# Nanobody edits at the surface of a DUF424 protein

The target was a DUF424 domain-containing protein from Halobacteria, possibly represented here by a single domain. The binder was a nanobody, numbered sequentially along its chain.

Target sequence: MTDDEGTDAPADAKLLLTERETEEGLLVSVCDADVLGETFEDGELSLSVTEEFYGGDSASTEAVAASLARCDTANLVGEMAVEIAIDEGFVDEANVLDIDGTRHAQLLWM

Starting nanobody: QVQLQESGGGLVQAGGSLRLSCAASGSNIEYHRMGWYRQAPGKQREFVAISRPDLIRYAGSVKGRFTISRDNAKNTVYLQMNSLEPEDTAVYYCNVGGLRSEYWGQGTQVTVSA

In silico complex, binder last:
């Protein structure tokens, strides 16, 4: 197998971003690439980072911040995804869930 | 406006199973928060289970016995109730939440006999 067989993702791809227009507005899903496909459970909670809901395109920190600023709602999983929302002031760190070693937050504008 | 119709309640012996259904009309509920609540006579309505596209939560008293699930093609949410106990006797309500609105069904009676 040669080195130029192609890479399905960039070597430094770390964030996945999905935007969806829904009847209630723009819904944004962001996760760290390394948690895609995982399920995290803590007591009565089960968080599933499915390809169907979180399997978006590779995105820069800047693109994620821009999408979060425009969205009506967002779901975030992972250290990097959640940290962007905290740093931009979209999420209060006190409202971040720690589930089975990963972080999760939701943004609900208005 | 979203309208919700629960079904599947009834009388069952302790240890038995029931599956509740909540069919939604008027709007697609694929990305909504869906939940089940219940109210026994003389008590406040209490949380049973919630499903978001990425997160499921159960009340401690039903964890391991009840399972919430969705069928987006039918715009329907389900509650599979196993190992039923008399304490599960209540009217069960479906709830759908969006950004600006919350909808409730009419309820379906579940009665668990000893």
């Amino acid at each position: 197998m040669t080195d130029d067989e192609g890479t399905d993702a960039p070597a430094d791809a770390k964030l996945l971003l999905t935007e969806r227009e829904t009847e209630e507005g723009l819904l944004v899903s962001v996760c760290d690439a390394d948690v895609l496909g995982e399920t995290f459970e803590d007591g009565e909670l089960s968080l599933s980072v499915t390809e169907e809901f979180y399997g978006g395109d590779s995105a820069s920190t800047e693109a994620v911040a821009a999408s979060l600023a425009r969205c009506d709602t967002a779901n975030l999983v992972g250290e990097m995804a959640v940290e962007i929302a905290i740093d931009e002031g979209f999420v209060d760190e006190a409202n971040v869930l720690d589930i089975d070693g990963t972080r999760h937050a939701q943004l609900l504008w208005m | 406006q979203v309208q919700l119709q629960e079904s599947g309640g009834g009388l069952v012996q302790a240890g038995g199973s029931l599956r509740l259904s909540c069919a939604a009309s008027g709007s697609n509920i694929e990305y909504h928060r869906m939940g089940w609540y219940r109210q026994a006579p003389g008590k406040q309505r209490e949380f049973v289970a919630i499903s978001r596209p990425d997160l499921i939560r159960y009340a401690g008293s039903v964890k391991g016995r009840f399972t919430i699930s969705r069928d987006n093609a039918k715009n329907t949410v389900y509650l599979q109730m196993n190992s039923l106990e008399p304490e599960d006797t209540a009217v069960y309500y479906c709830n759908v939440g969006g950004l600006r609105s919350e909808y409730w069904g009419q309820g379906t009676q579940v009665t668990v006999s000893a």

The target's site included a strand running from L45 to S48, helical F53 and Y54, and further strands bearing R20, L27 and H104. Loops with the acidic residues E23, E24 and E44 bordered it. All structures and binding outcomes were computational predictions, and none was measured. Each design was made from, and compared with, the best so far, called the parent. All edits were to the nanobody.

## CDR2 strand pairing and CDR3

The first design combined Y58H in CDR2 with R100I in CDR3. Y58 had formed a backbone hydrogen bond with target E44, while R100 only grazed target M110. Predicted affinity decreased, and the starting nanobody remained the parent. I100 packed against M110, but H58 hardly reached E44, so the lost bond may have outweighed the added hydrophobic contact.

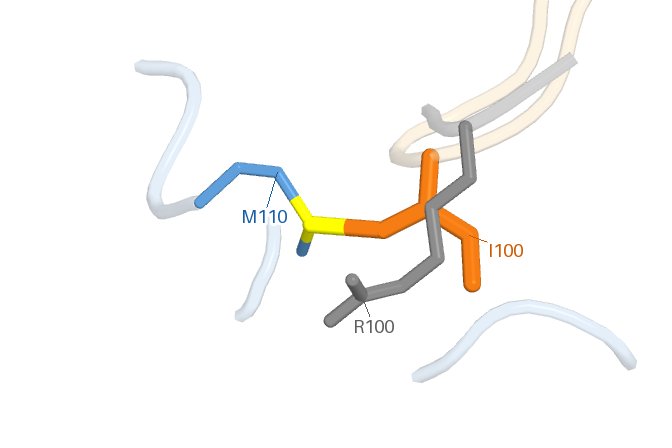
R100I beside target M110, with the old side chain in gray, the new one in orange and the target in blue. Dashes in these pictures mark polar contacts in a single prediction; the text goes by what most predictions agree on, which may be fewer bonds.

I56F and L99I came next. I56 had paired its backbone with target S46, and L99 had lain against target E24 and D72, with a backbone hydrogen bond to E24. Predicted affinity decreased sharply. Both bonds survived, and I99 also reached target G25 and T73, so the contacts did not explain the loss.

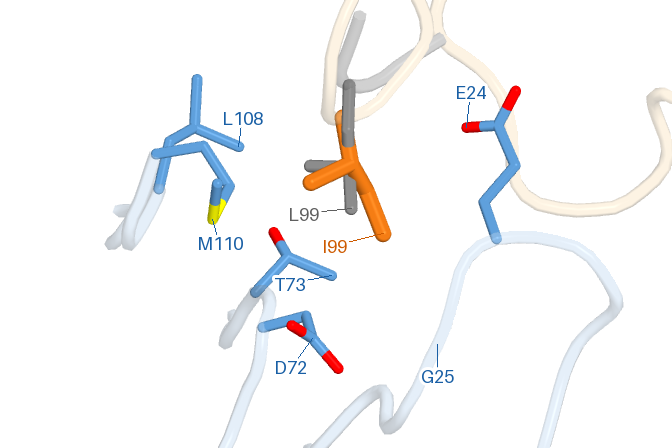
L99I among target E24, G25, D72 and T73.

## CDR2 and the flanking loops

Another design carried N28S, D54L and L55V. N28, in CDR1, had brushed target E23, and L55 had rested on target L45 and L47. D54 had packed against target L47, F53, Y54 and N75, hydrogen bonding to Y54 and pairing its backbone with S48. The decrease in predicted affinity was large, and no reliable binding pose emerged. Leucine cannot replace aspartate's side-chain hydrogen bonding, one possible cause among the three edits.

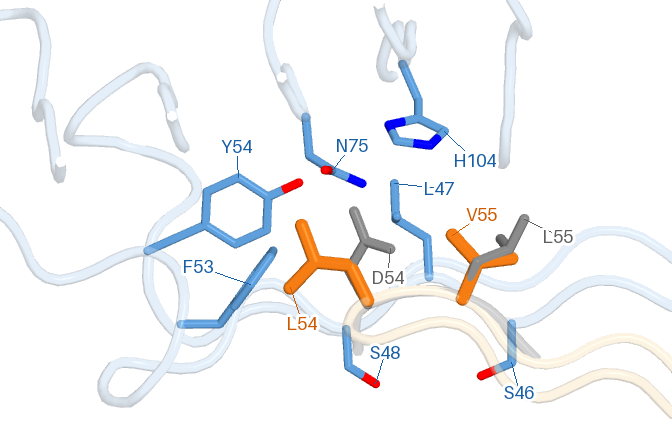
D54L and L55V laid onto the parent's pose near target L47, S48 and Y54.

D54I was paired with R57Y, changing the aspartate bonded to target Y54 and an arginine that lay against target E44 and L45. Predicted affinity fell steeply. The binder's placement became uncertain, perhaps because isoleucine lacks a polar tip, although the tyrosine could also have contributed.

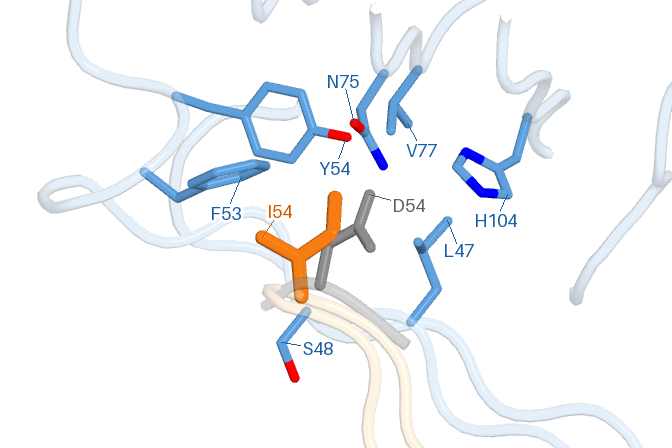
D54I overlaid on the parent's pose beside target L47, F53 and Y54.

L55N and L99R replaced the leucines that contacted target L45 and L47 and target E24 and D72, respectively. A large decrease in predicted affinity followed, without a dependable model of the complex. Asparagine was probably a poor partner for the target's leucines, and any attraction between arginine and the nearby acids did not rescue the design.

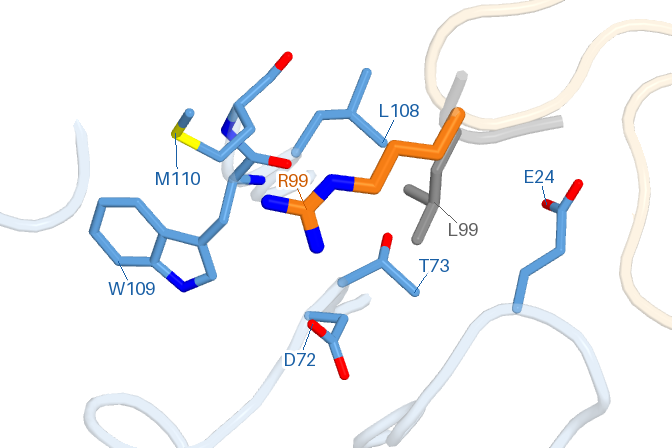
R99 from the L99R edit, placed on the parent's pose near target E24, D72 and M110.

D54I and L55T together altered the adjacent residues that covered target L47. Predicted affinity again decreased greatly, and the pose was unresolved. The pair removed a carboxylate from beside target Y54 and put a hydroxyl beside the target's leucines, plausibly mismatching both positions.

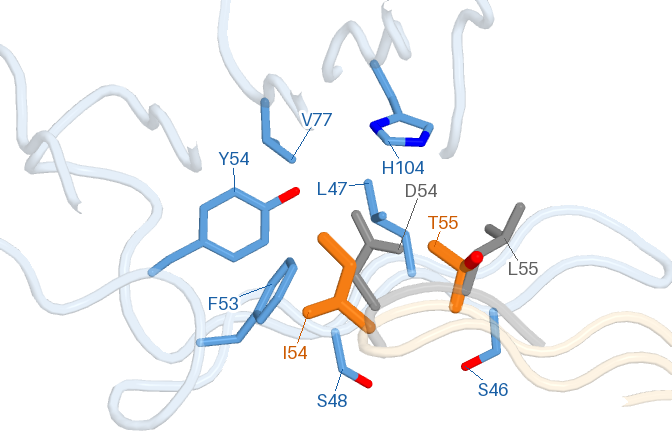
D54I and L55T superimposed on the parent's pose around target L47, S48 and Y54.

R33P in CDR1 accompanied G98S in CDR3. R33 had made no stable contact with the target, and G98 only skimmed target E24. Predicted affinity was essentially unchanged, so the parent was kept. The new residues were just as peripheral, and a close approach between the like charges of binder E30 and target E52 disappeared without evident benefit.

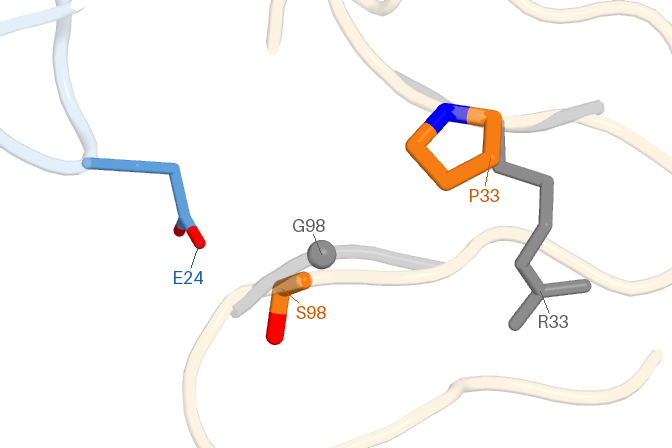
G98S and R33P, shown with target E24.

Y31K was combined with D54N. Y31, in CDR1, had hydrogen bonded to target R20 and packed against R20, L27 and F53, while D54 had bonded to target S48 and Y54. Predicted affinity dropped markedly, and the binder could not be placed with confidence. Lysine would bring a positive charge toward R20 in place of a ring, and asparagine would remove the charge at 54; either might have been costly.

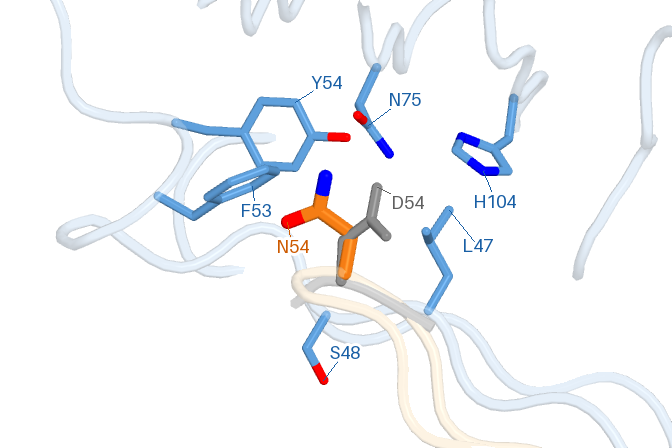
D54N set onto the parent's pose near target S48, F53 and Y54.

R33E and R57K changed one arginine with no lasting target contact and another that lay on target E44 and L45. Predicted affinity increased, and this design became the parent. E33 still made no stable contact, K57 packed only on L45, and L99 lost its backbone bond to target E24. Binder E30 no longer sat close to target E52, but the same had happened without a gain in the R33P design. The contacts thus gave no clear explanation.

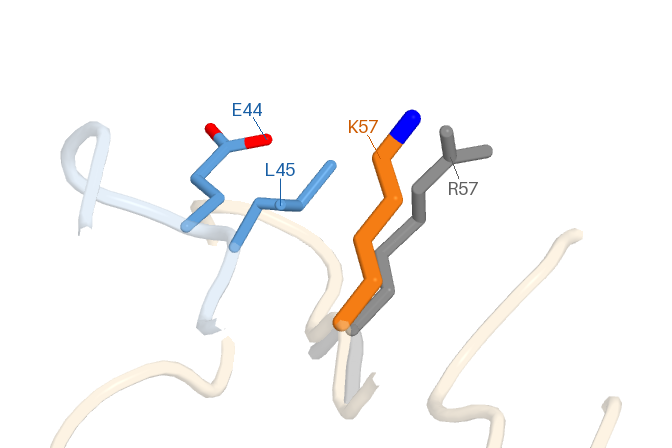
R57K alongside target E44 and L45.

## CDR1 beside target R20, L27 and F53

N28S and Y31A were introduced into this parent, in which N28 made a backbone hydrogen bond to target E23 and Y31 covered target R20, L27 and F53. Predicted affinity decreased substantially. S28 held no stable contact, A31 only brushed target T22 and L27, and binder E30 was again near target E52. A methyl group probably could not fill the space left by the ring.

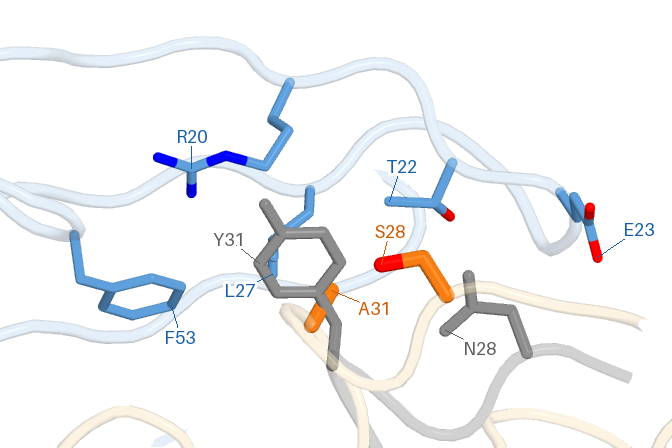
Y31A and N28S facing target R20, E23, L27 and F53.

The next edits were S27R, Y31G and R100K. S27 had hydrogen bonded to target E23, Y31 had lain across the R20 patch, and R100 now packed against target M110. The result was a large decrease in predicted affinity. R27 formed a salt bridge with target E24, but G31 scarcely met target L27, K100 only grazed E24, and D54 lost contact with target F53. The lost packing seemed to outweigh the new charge pair.

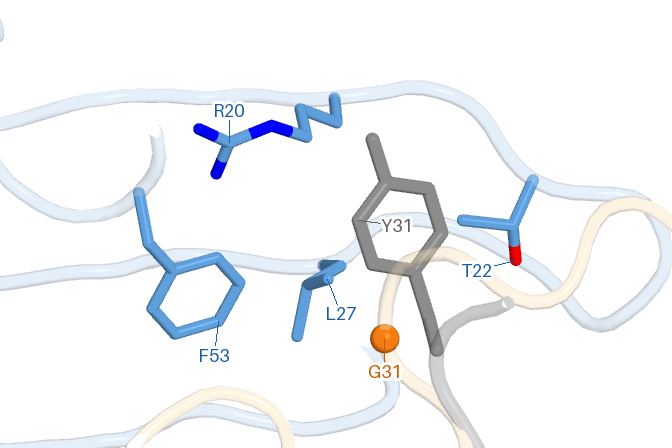
Y31G opposite target R20, T22, L27 and F53.

Y31L, L55S and R100T replaced side chains resting on the target's R20 patch, its L45 and L47, and its M110, respectively. Predicted affinity fell heavily, and no trustworthy pose was obtained. Shrinking side chains at all these places probably removed too much packing, though their effects could not be separated.

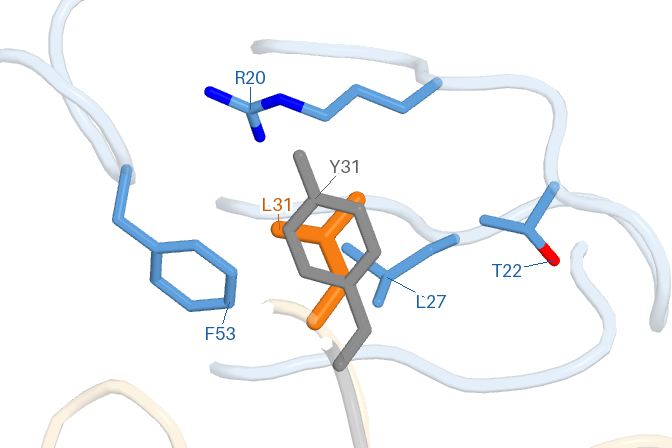
Y31L near target R20, L27 and F53.

Y31V with R100L placed aliphatic residues where tyrosine had met target R20, L27 and F53 and arginine had met target M110. Predicted affinity decreased greatly here too. V31 packed on target T22 and L27 without reaching R20 or F53, and L100 merely skimmed target E24. L99 regained its bond to E24, while binder E30 again approached target E52. Hydrophobicity at 31 appeared insufficient without the ring's reach.

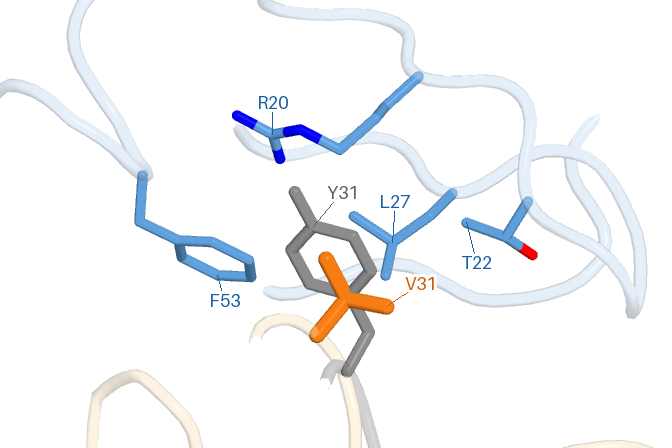
Y31V with target R20, T22, L27 and F53.

## The target's L45–S48 strand and neighboring patches

M34V and L55I altered a CDR1 residue with no stable target contact and the leucine lying on target L45 and L47. Predicted affinity increased, making this the new parent. V34 stayed out of the interface, while I55 retained both contacts and added target H104. D54 gained a hydrogen bond to H104, and L99 recovered its backbone bond to target E24. A closer fit around H104 may have helped, although an indirect effect of V34 was also possible.

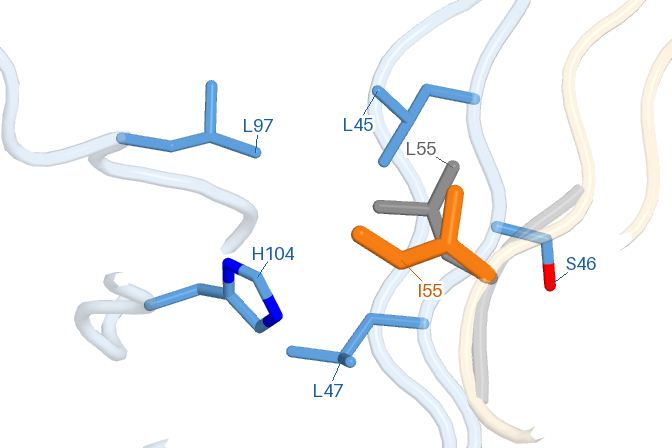
L55I against target L45, L47 and H104.

S27R was then tested with I55T. S27 had bonded to target E23, and I55 had packed on target L45, L47 and H104. There was a steep decrease in predicted affinity. R27 again formed a salt bridge with target E24, and T55 still met the two leucines, but both T55 and D54 lost their contacts with H104. Threonine was probably too small and polar for this hydrophobic surface.

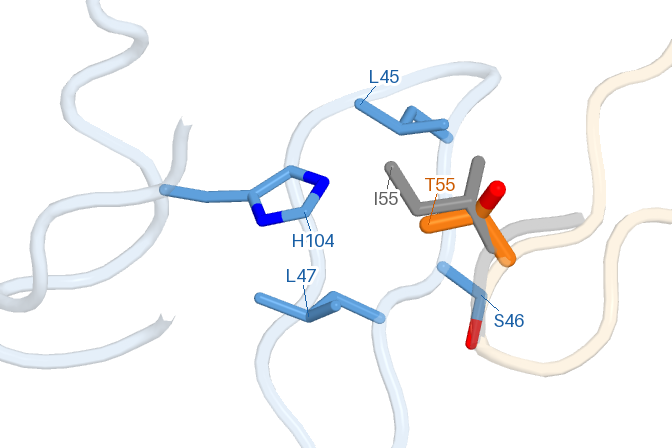
I55T near target L45, L47 and H104.

Y31T and Y58N exchanged the tyrosine that bonded to target R20 and covered L27 and F53, and the one whose backbone paired with target E44. Predicted affinity decreased by a wide margin. N58 kept the backbone bond, whereas T31 packed only on target T22 and L27, and I55 lost contact with target L45. The missing ring at 31 was again a likely contributor.

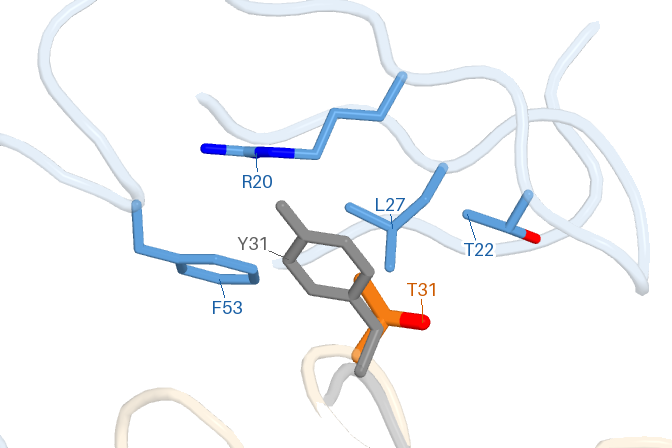
Y31T beside target R20, T22, L27 and F53.

N28S was paired with the reversion I55L. In this parent N28 only grazed target E23, and I55 touched target L45, L47 and H104. Predicted affinity stayed about the same, and the parent was retained. S28 made a backbone hydrogen bond to E23, while L55 and D54 lost their H104 contacts. Either these changes offset each other, or the H104 contacts mattered little.

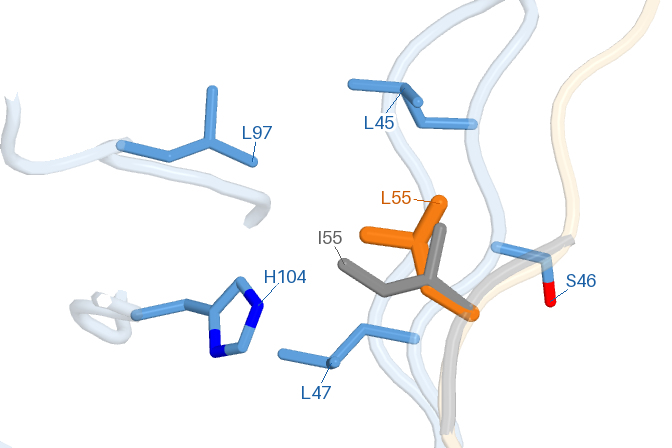
I55L shown with target L45, L47 and H104.

D54Y and I55H put rings in place of the aspartate bonded to target Y54 and H104 and the isoleucine on target L45, L47 and H104. Predicted affinity decreased sharply, leaving the pose in doubt. The bulkier side chains may have crowded the strand pairing while offering the wrong polarity.

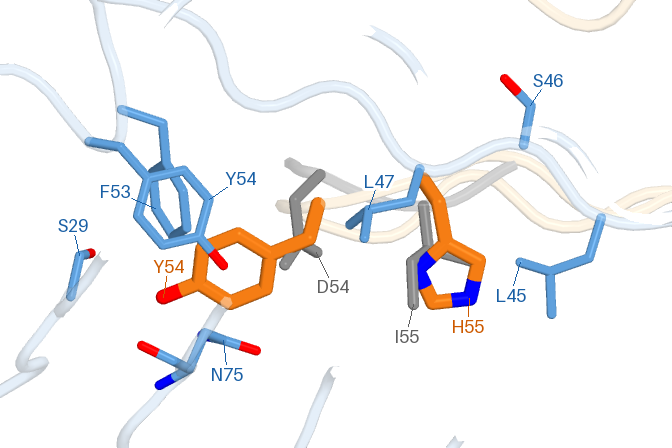
D54Y and I55H laid onto the parent's pose near target L45, L47, F53 and Y54.

## The loops around target E24

H32L in CDR1 was combined with G98T and S101G in CDR3. H32 had packed against target E24, G98 had brushed it, and S101 had no stable target contact. Predicted affinity increased, and all three edits were kept. Their own contacts changed little, but L99 now also packed against target L108 and M110. The edits may have repositioned CDR3 toward this hydrophobic surface, though none was tested alone.

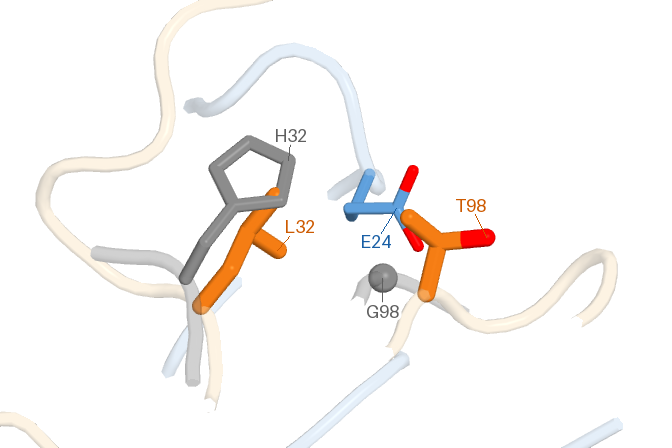
H32L and G98T near target E24.

## What the predictions favored

The best design overall carried H32L, R33E, M34V, L55I, R57K, G98T and S101G. Its predicted affinity was far higher than that of the starting nanobody, and its interface was modelled with confidence.

Final nanobody: QVQLQESGGGLVQAGGSLRLSCAASGSNIEYLEVGWYRQAPGKQREFVAISRPDIIKYAGSVKGRFTISRDNAKNTVYLQMNSLEPEDTAVYYCNVGTLRGEYWGQGTQVTVSA

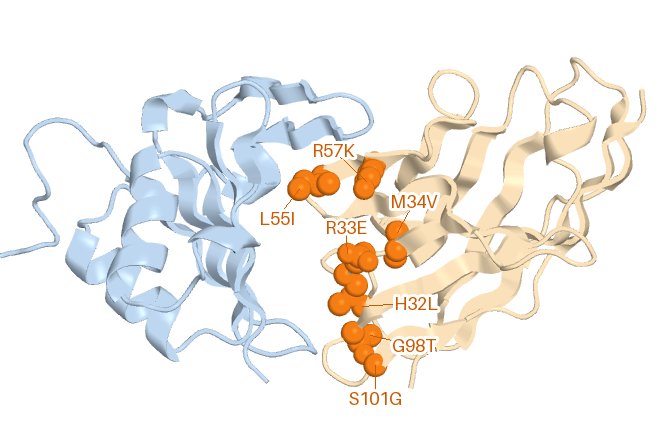
The final complex, with the target in pale blue, the binder in pale orange and side chains differing from the start as orange spheres.

Because edits always came in groups, the preferences at individual positions were inferences. The predictions favored a binder whose CDR2 backbone, at 54, 56 and 58, paired with target S48, S46 and E44. They favored aspartate at binder position 54, bonding to target Y54 and H104, and isoleucine or leucine at 55, covering target L45 and L47. Tyrosine suited binder position 31, where it spanned target R20, L27 and F53 and could hydrogen bond to R20. Leucine suited 99, between target E24, L108 and M110.

The changes to avoid were replacing binder Y31 or D54 and putting smaller or polar residues at 55, all of which accompanied large decreases in predicted affinity. A new salt bridge to the target's acidic rim did not offset such losses. The favored designs preserved the core chemistry and varied the residues around it.